# Editing a minibinder against a bacterial transporter protein

Our target was the bacterial branched-chain amino acid ATP-binding cassette transporter C-terminal domain-containing protein.

Target sequence: MGIGRAFQIVQLLEELSTLENVIIGAFVNIESIYKAKEKALAMLDFIGLYNKRNYMVGELTIADKKLLEMARALATNPKLLMLDEVMAGLTPVEFNEIVKKIKEINKTGVTIMLIEHIMQVVMAVSDRIIVLDKGAKIADGPPEEIVKNKKVIKAYLGSDENVRG

Starting binder: RLDPDVEGEPDLDVPPDVIAAVRAENARPPVLRFSSNPNSEIEVSVEDDLLRVRYRGDPRPVAFGLIR

In silico complex, binder last:
Amino acid sequence: MGIGRAFQIVQLLEELSTLENVIIGAFVNIESIYKAKEKALAMLDFIGLYNKRNYMVGELTIADKKLLEMARALATNPKLLMLDEVMAGLTPVEFNEIVKKIKEINKTGVTIMLIEHIMQVVMAVSDRIIVLDKGAKIADGPPEEIVKNKKVIKAYLGSDENVRG
Amino acid sequence: RLDPDVEGEPDLDVPPDVIAAVRAENARPPVLRFSSNPNSEIEVSVEDDLLRVRYRGDPRPVAFGLIR
């Protein structure tokens, strides 16, 4: 019986620096403080936050906080990264930056699953989209097919028949 | 009870090393999740060499975007 569980990432620790938050993630699998710090610095460099490693969390933008959360998660060496509603509230520039980093993370061999209520978000990065409505799978396919799928359109717009009836 | 949680159990074809990691209960870390929704719950398991994802959350339609 193979039962796996998702590990939840706790909130960023506001009283700790950017680097210190990632070190905590690295300690999940690394016992040495030296090795944990080395891993954390590598993850910050990878995610594009190395120059802000000494910033306190409160000094970071919302987008930087999302990147920091991803760096802390990556420091644990995951095989699957599940991102649940992470793209909400971003400017178009910030959205594109996060999309770029999601793709870079995937290129390192990490499988990524986005879970979003806004279709535009998953369309930007995913190679396969599965849409659930009220527990039922109503669509499964590449983004270009999903955007045209009448069941998907109807589910996100509600009952168009009531408007026309 | 007002609304039941939205549930979905898609079975996904993910890379074999993801399957192996989920099957190894002592392996660290097999799966990590970030969530801004305190009412959502996600569980993963392996069924017939497929990754089963159980989602309980917001009753709105939900999209799972896979990047393999």

Nothing here was measured; every structure and effect on binding was predicted.

## The binder's loops, helix and terminal strand

We began with a binder carrying valine in place of Phe34, which roughly matched the parent sequence, our best design so far, in predicted binding. Phenylalanine had rested against the target's Glu69 and Val86, with a backbone hydrogen bond to Asp84. The binder shifted, and valine met target Gln11 instead, perhaps compensating.

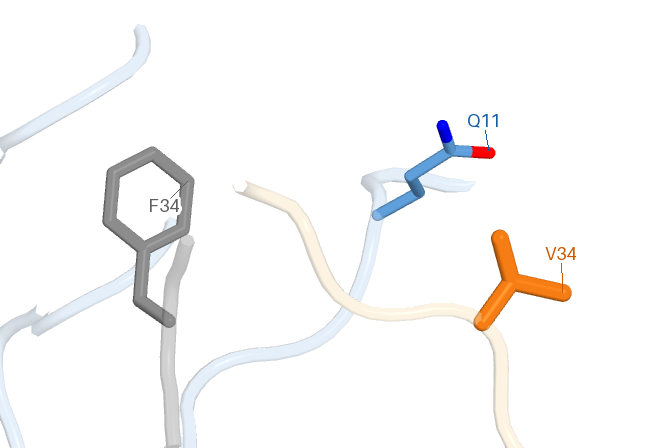
Valine in place of Phe34 near target Gln11, with the old binder laid onto the new pose (old side chain gray, new orange, target residues blue). These views use one predicted model apiece and draw its polar contacts as dashes; only those that persist from model to model count as bonds in the text.

The next mutant had histidine in place of Asp17, arginine in place of Glu25 and lysine in place of Leu66. Its predicted hold was looser, and it could not be placed reliably. Losing Asp17's salt bridge to target Lys79 may have contributed, but no edit was isolated.

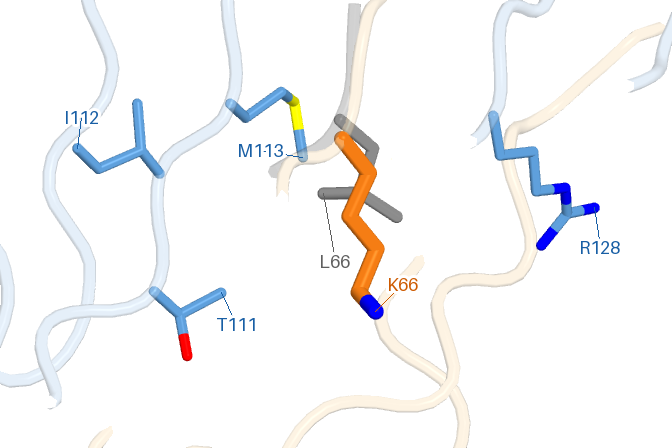
Lysine in place of Leu66, with target Met113 and Arg128.

With lysine in place of Arg68, predicted binding held. The salt bridge to target Asp127 disappeared while the backbone hydrogen bond survived, suggesting that this charge pair was dispensable.

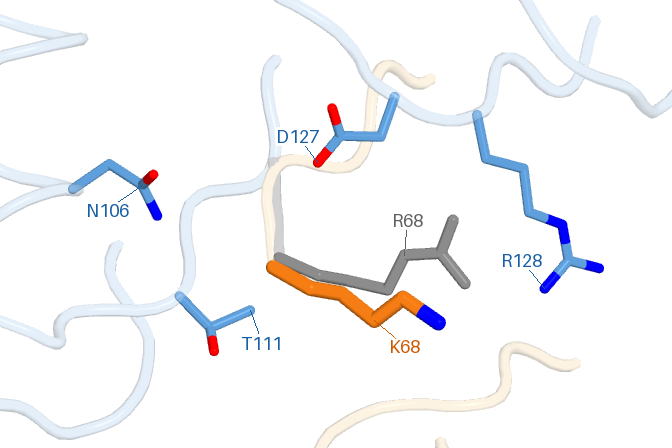
Lysine in place of Arg68, with target Asp127 and Arg128.

The mutant with valine in place of Leu12 was computed to be affinity-neutral. Both aliphatic side chains touched target Met113, so shortening this one apparently cost little.

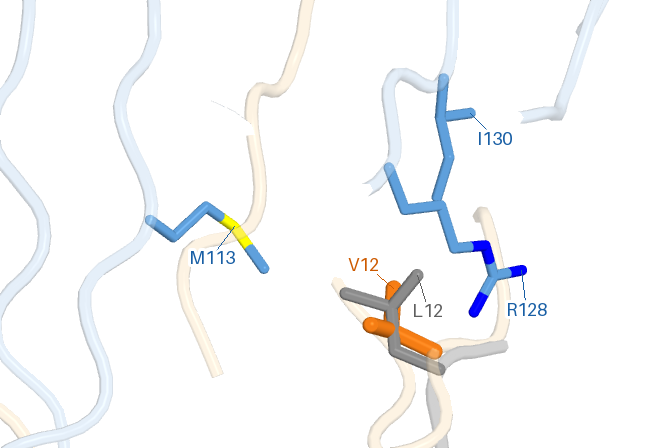
Valine in place of Leu12, with target Met113, Arg128 and Ile130.

For lysine in place of Val18, valine in place of Pro30 and leucine in place of Phe64, the predicted verdict was strongly destabilizing for binding. No dependable arrangement emerged. Val18 had leaned on target Lys79 and Leu80, and Phe64 on target Met113, Ile115 and Leu132. Either the added charge or the missing ring could have spoiled that packing.

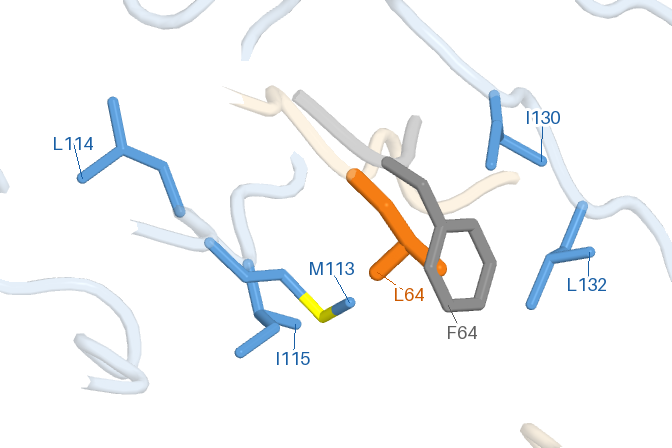
Leucine in place of Phe64, with target Met113, Ile115 and Leu132.

A binder carrying tryptophan in place of Asp13, phenylalanine in place of Val18 and alanine in place of Arg68 underperformed the parent sequence in predicted binding. The edits removed the charges that had paired with target Arg128 and Asp127, but its placement was too uncertain to reveal a cause. We had kept no edits so far.

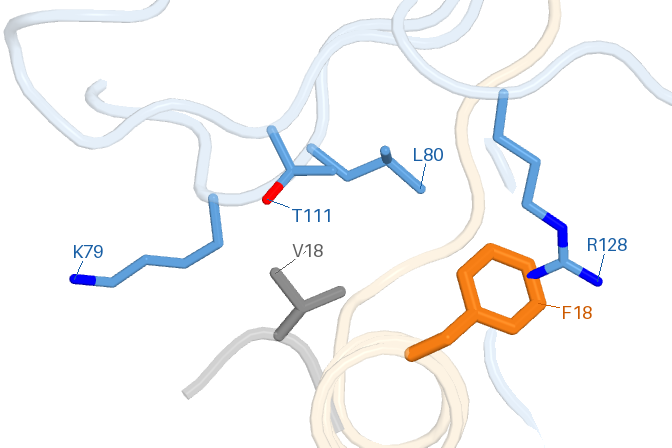
Phenylalanine in place of Val18, laid onto the earlier design's pose, with target Lys79 and Leu80.

## Around the target's Met113, Arg128 and Ile130

Next came phenylalanine in place of Leu12, and the predicted hold was far tighter. Leucine had packed against target Met113; the ring reached Ile130 as well, probably covering this hydrophobic patch better than leucine or valine could. Elsewhere, binder Arg60 gained a salt bridge to target Glu85. This mutant became the parent sequence.

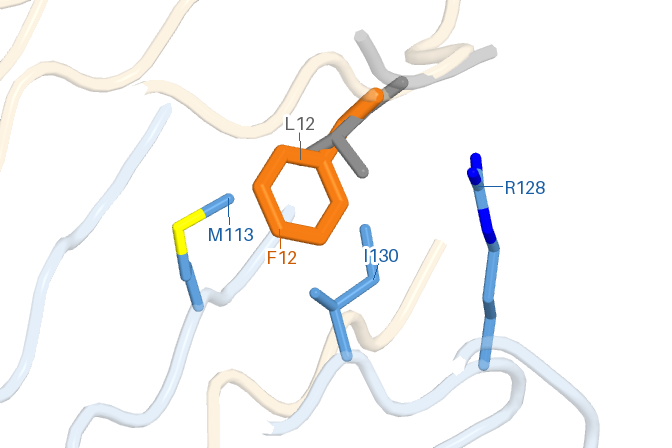
Phenylalanine in place of Leu12, with target Met113, Arg128 and Ile130.

With tryptophan in place of Asp13, tyrosine in place of Phe64 and tryptophan in place of Leu66, predicted binding worsened greatly. Asp13 had grazed target Arg128, whereas its replacement found no lasting partner. Tyrosine preserved phenylalanine's contacts, and Trp66 added packing against target Arg128. These local changes did not identify a culprit.

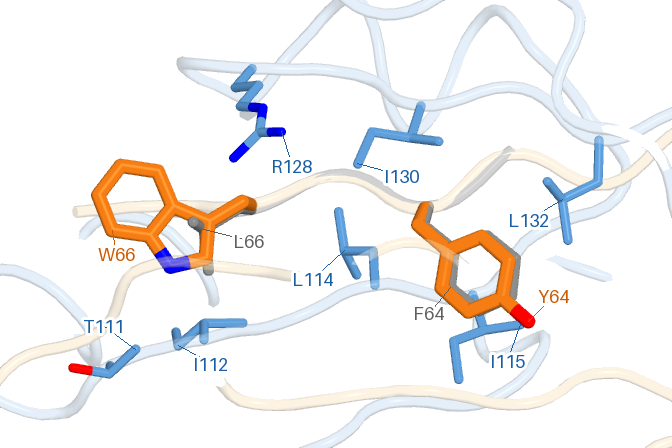
Tyrosine in place of Phe64 and tryptophan in place of Leu66, with target Ile115, Arg128 and Leu132.

The mutant with only tryptophan in place of Leu66 was computed to be strongly affinity-reducing, so this edit alone sufficed for a large loss. Its backbone bonds to target Asp127 and Arg128 persisted, and the ring again lay against Arg128. Bulk may have been unwelcome here, although the contacts did not show why.

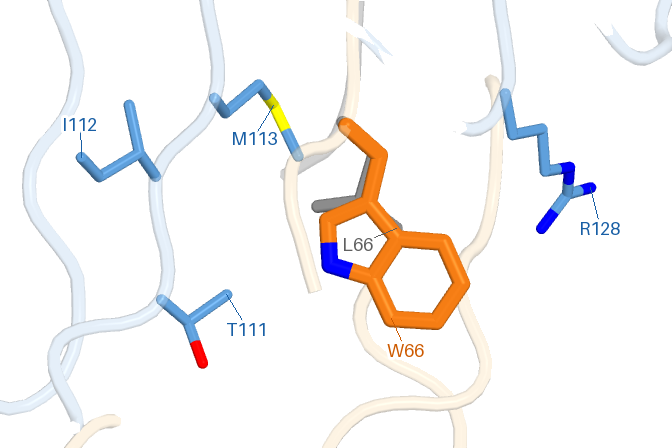
Tryptophan in place of Leu66, with target Met113 and Arg128.

For tryptophan in place of Asp11, threonine in place of Val22 and tyrosine in place of Arg68, the predicted verdict was destabilizing for binding. The first two positions hardly engaged the target before or after. Tyr68 added a backbone hydrogen bond to target Asn106 and packing against Asp127, while binder Ile42 lost touch with target Asp84. The cause remained unclear.

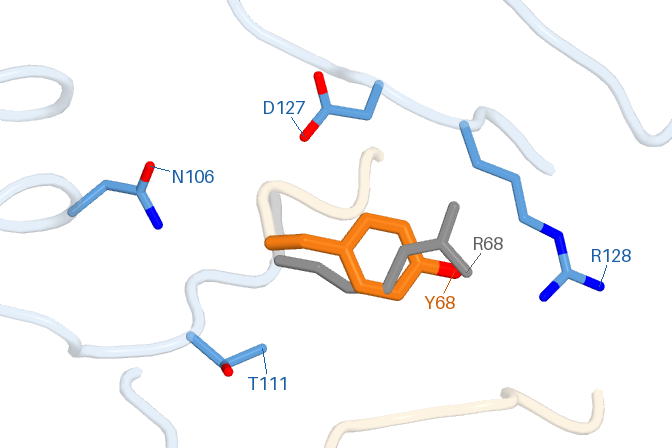
Tyrosine in place of Arg68, with target Asn106 and Asp127.

## Around the target's Asp84 and Glu85

A binder carrying histidine in place of Ser40 performed about as well as the parent sequence in predicted binding. Histidine retained serine's hydrogen bond to target Asp84 and added packing against Asp84 and Glu85. Contacts lost by binder Leu32 and Phe34 may have offset this.

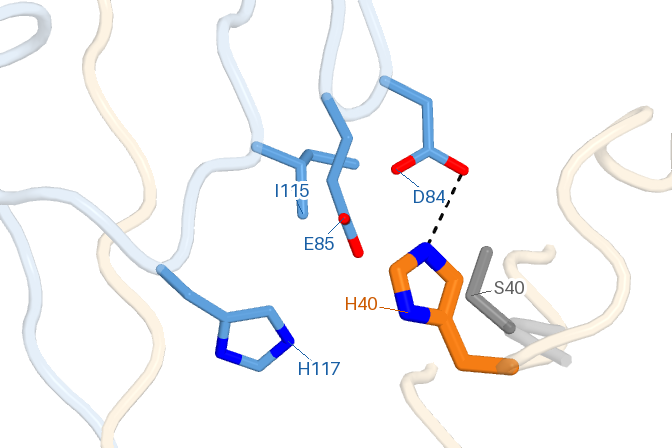
Histidine in place of Ser40, with target Asp84 and Glu85.

Then came alanine in place of Arg60, and the modelled hold was looser. Arginine had formed a salt bridge with target Glu85 and had hydrogen-bonded and packed with target His117. Alanine, short and uncharged, merely brushed His117, which plausibly explained the loss. Phe12 was still our only retained edit.

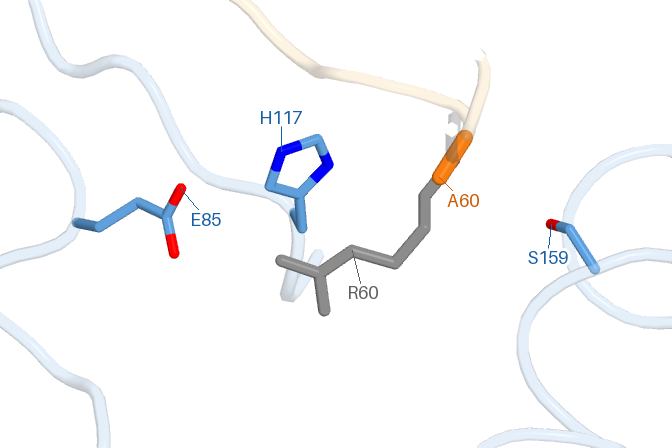
Alanine in place of Arg60, with target Glu85 and His117.

With arginine in place of Pro29, valine in place of Phe34 and histidine in place of Ser40, predicted binding improved. Arg29 gave up proline's glancing contacts, Val34 traded the ring's broader packing for contact with target Met82, and His40 again engaged target Asp84 and Glu85. The latter two edits had each been neutral alone, and the first was never isolated, so none could take the credit. All three entered the parent sequence.

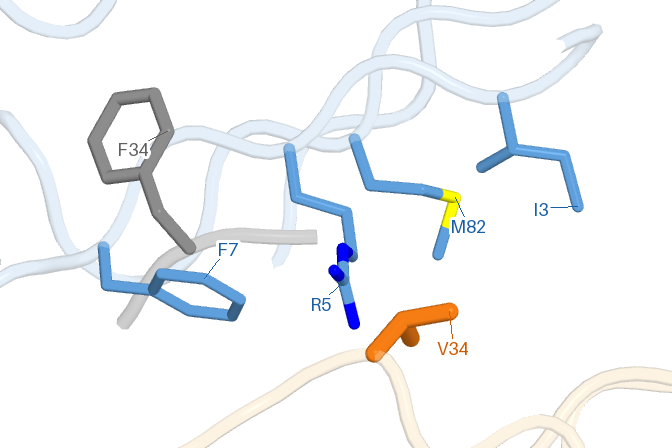
Valine in place of Phe34, with target Phe7 and Met82 and the old binder laid onto the new pose.

The mutant with aspartate in place of Ser36 was predicted to be affinity-neutral. Serine had skimmed target Ile9 and Gln11, and aspartate skimmed target Phe7 and Val10, probably too lightly for its charge to matter.

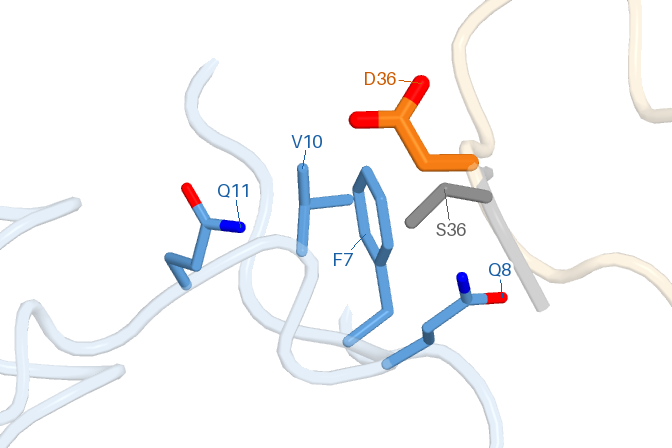
Aspartate in place of Ser36, with target Phe7, Val10 and Gln11.

## The binder's strands and the approach to target His117

For phenylalanine in place of Asn39, tyrosine in place of Leu51 and isoleucine in place of Ala63, the computed verdict was destabilizing for binding. Position 39 remained without a steady partner. Tyr51 reached beyond target Leu80 to Met82 and Met113, and Ile63 beyond target Met119 and Val122 to His117, Ile118 and Tyr156. The larger side chains may have crowded the interface, but their effects could not be separated.

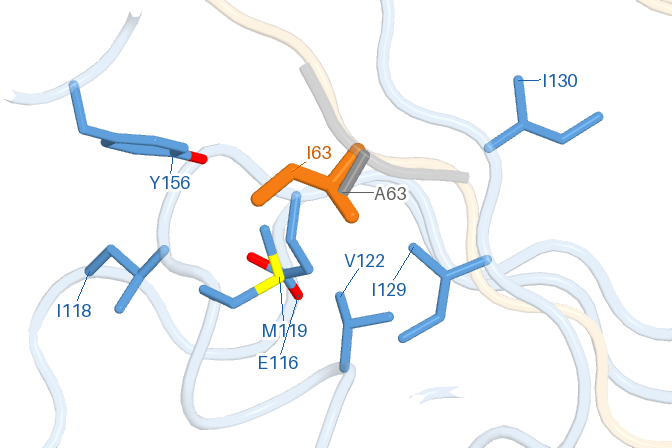
Isoleucine in place of Ala63, with target Met119, Val122 and Tyr156.

A binder carrying histidine in place of Arg52 was about level with the parent sequence in predicted binding. Fittingly, neither residue made lasting contact with the target.

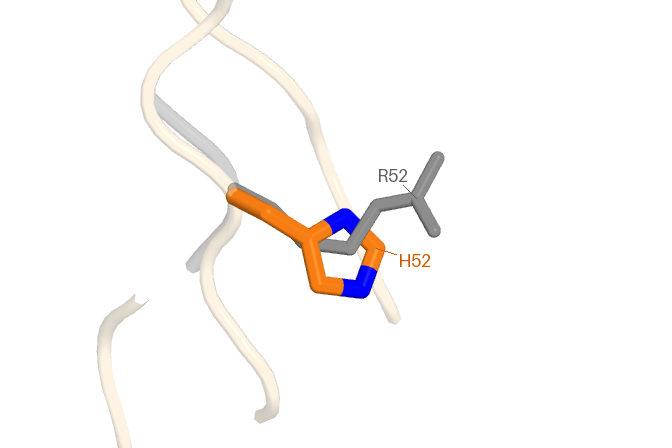
Histidine in place of Arg52, with no target residue near enough to draw.

With leucine in place of Pro61, the modelled hold was neither tighter nor looser. Leucine kept the backbone hydrogen bond to target His117 and the packing against Ala155 and Tyr156, exchanging Ser159 for Met119 and Val131. Either nonpolar residue seemed to suit this surface.

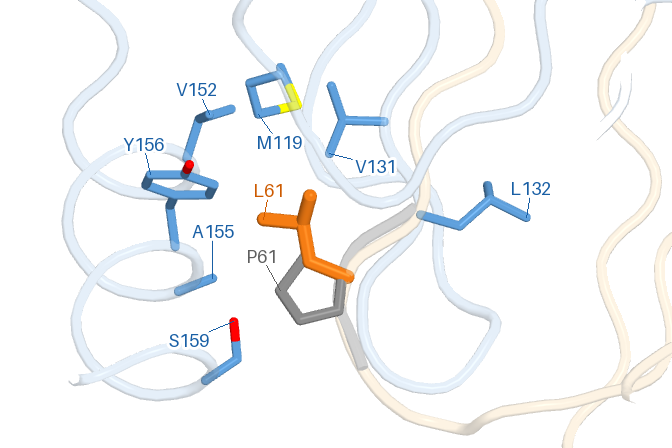
Leucine in place of Pro61, with target Met119, Ala155 and Tyr156.

As for glutamate in place of Arg60, predicted binding held. Arginine's hydrogen bond and packing with target His117 gave way to faint contact. In this parent sequence, Arg60 already lacked its salt bridge to target Glu85, which may explain why charge reversal was tolerated when alanine earlier was not. A new salt bridge between binder Glu25 and target Arg5 may also have compensated.

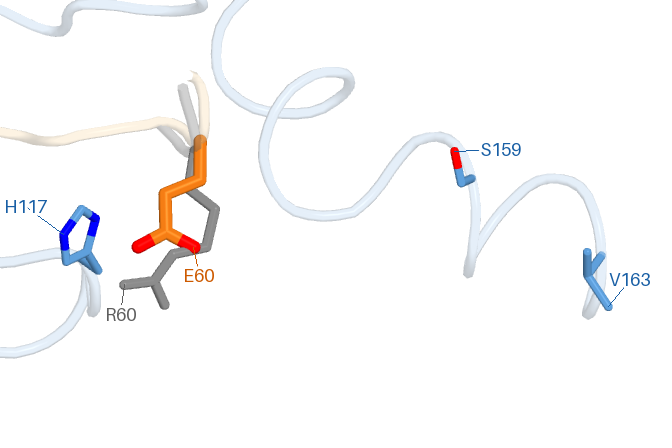
Glutamate in place of Arg60, with target His117 and Ser159.

## The whole interface

The best design carried phenylalanine in place of Leu12, arginine in place of Pro29, valine in place of Phe34 and histidine in place of Ser40. It was predicted to bind far better than the starting binder, through a confidently modelled interface.

Final binder: RLDPDVEGEPDFDVPPDVIAAVRAENARRPVLRVSSNPNHEIEVSVEDDLLRVRYRGDPRPVAFGLIR

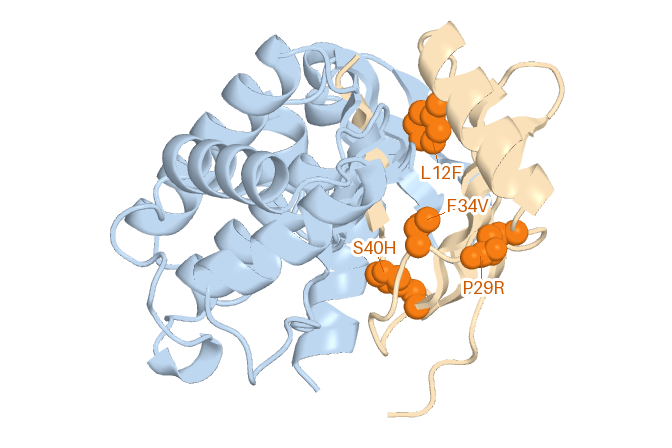
The final complex, with the target pale blue, the binder pale orange and side chains that differ from the start as orange spheres.

So what did this target want? The predictions favored a binder whose strand from Val62 to Ile67 paired with the target's backbone. Along it, binder Ala63 met target Met119 and Val122, binder Phe64 met target Ile115 and Leu132, and binder Ile67 met target Ile112 and Val125.

The clearest side-chain preference was for phenylalanine at binder position 12, spanning target Met113 and Ile130. Binder Arg29, Val34 and His40 were favored as a set, with histidine hydrogen-bonding to target Asp84. Binder Arg60 seemed valuable when it reached target Glu85, and position 61 accepted proline or leucine.

Above all, the predictions favored avoiding tryptophan at binder position 66. More tentatively, because those edits came in groups, they argued against charge or bulk at position 18 and against enlarging positions 51 and 63, even when doing so added contacts.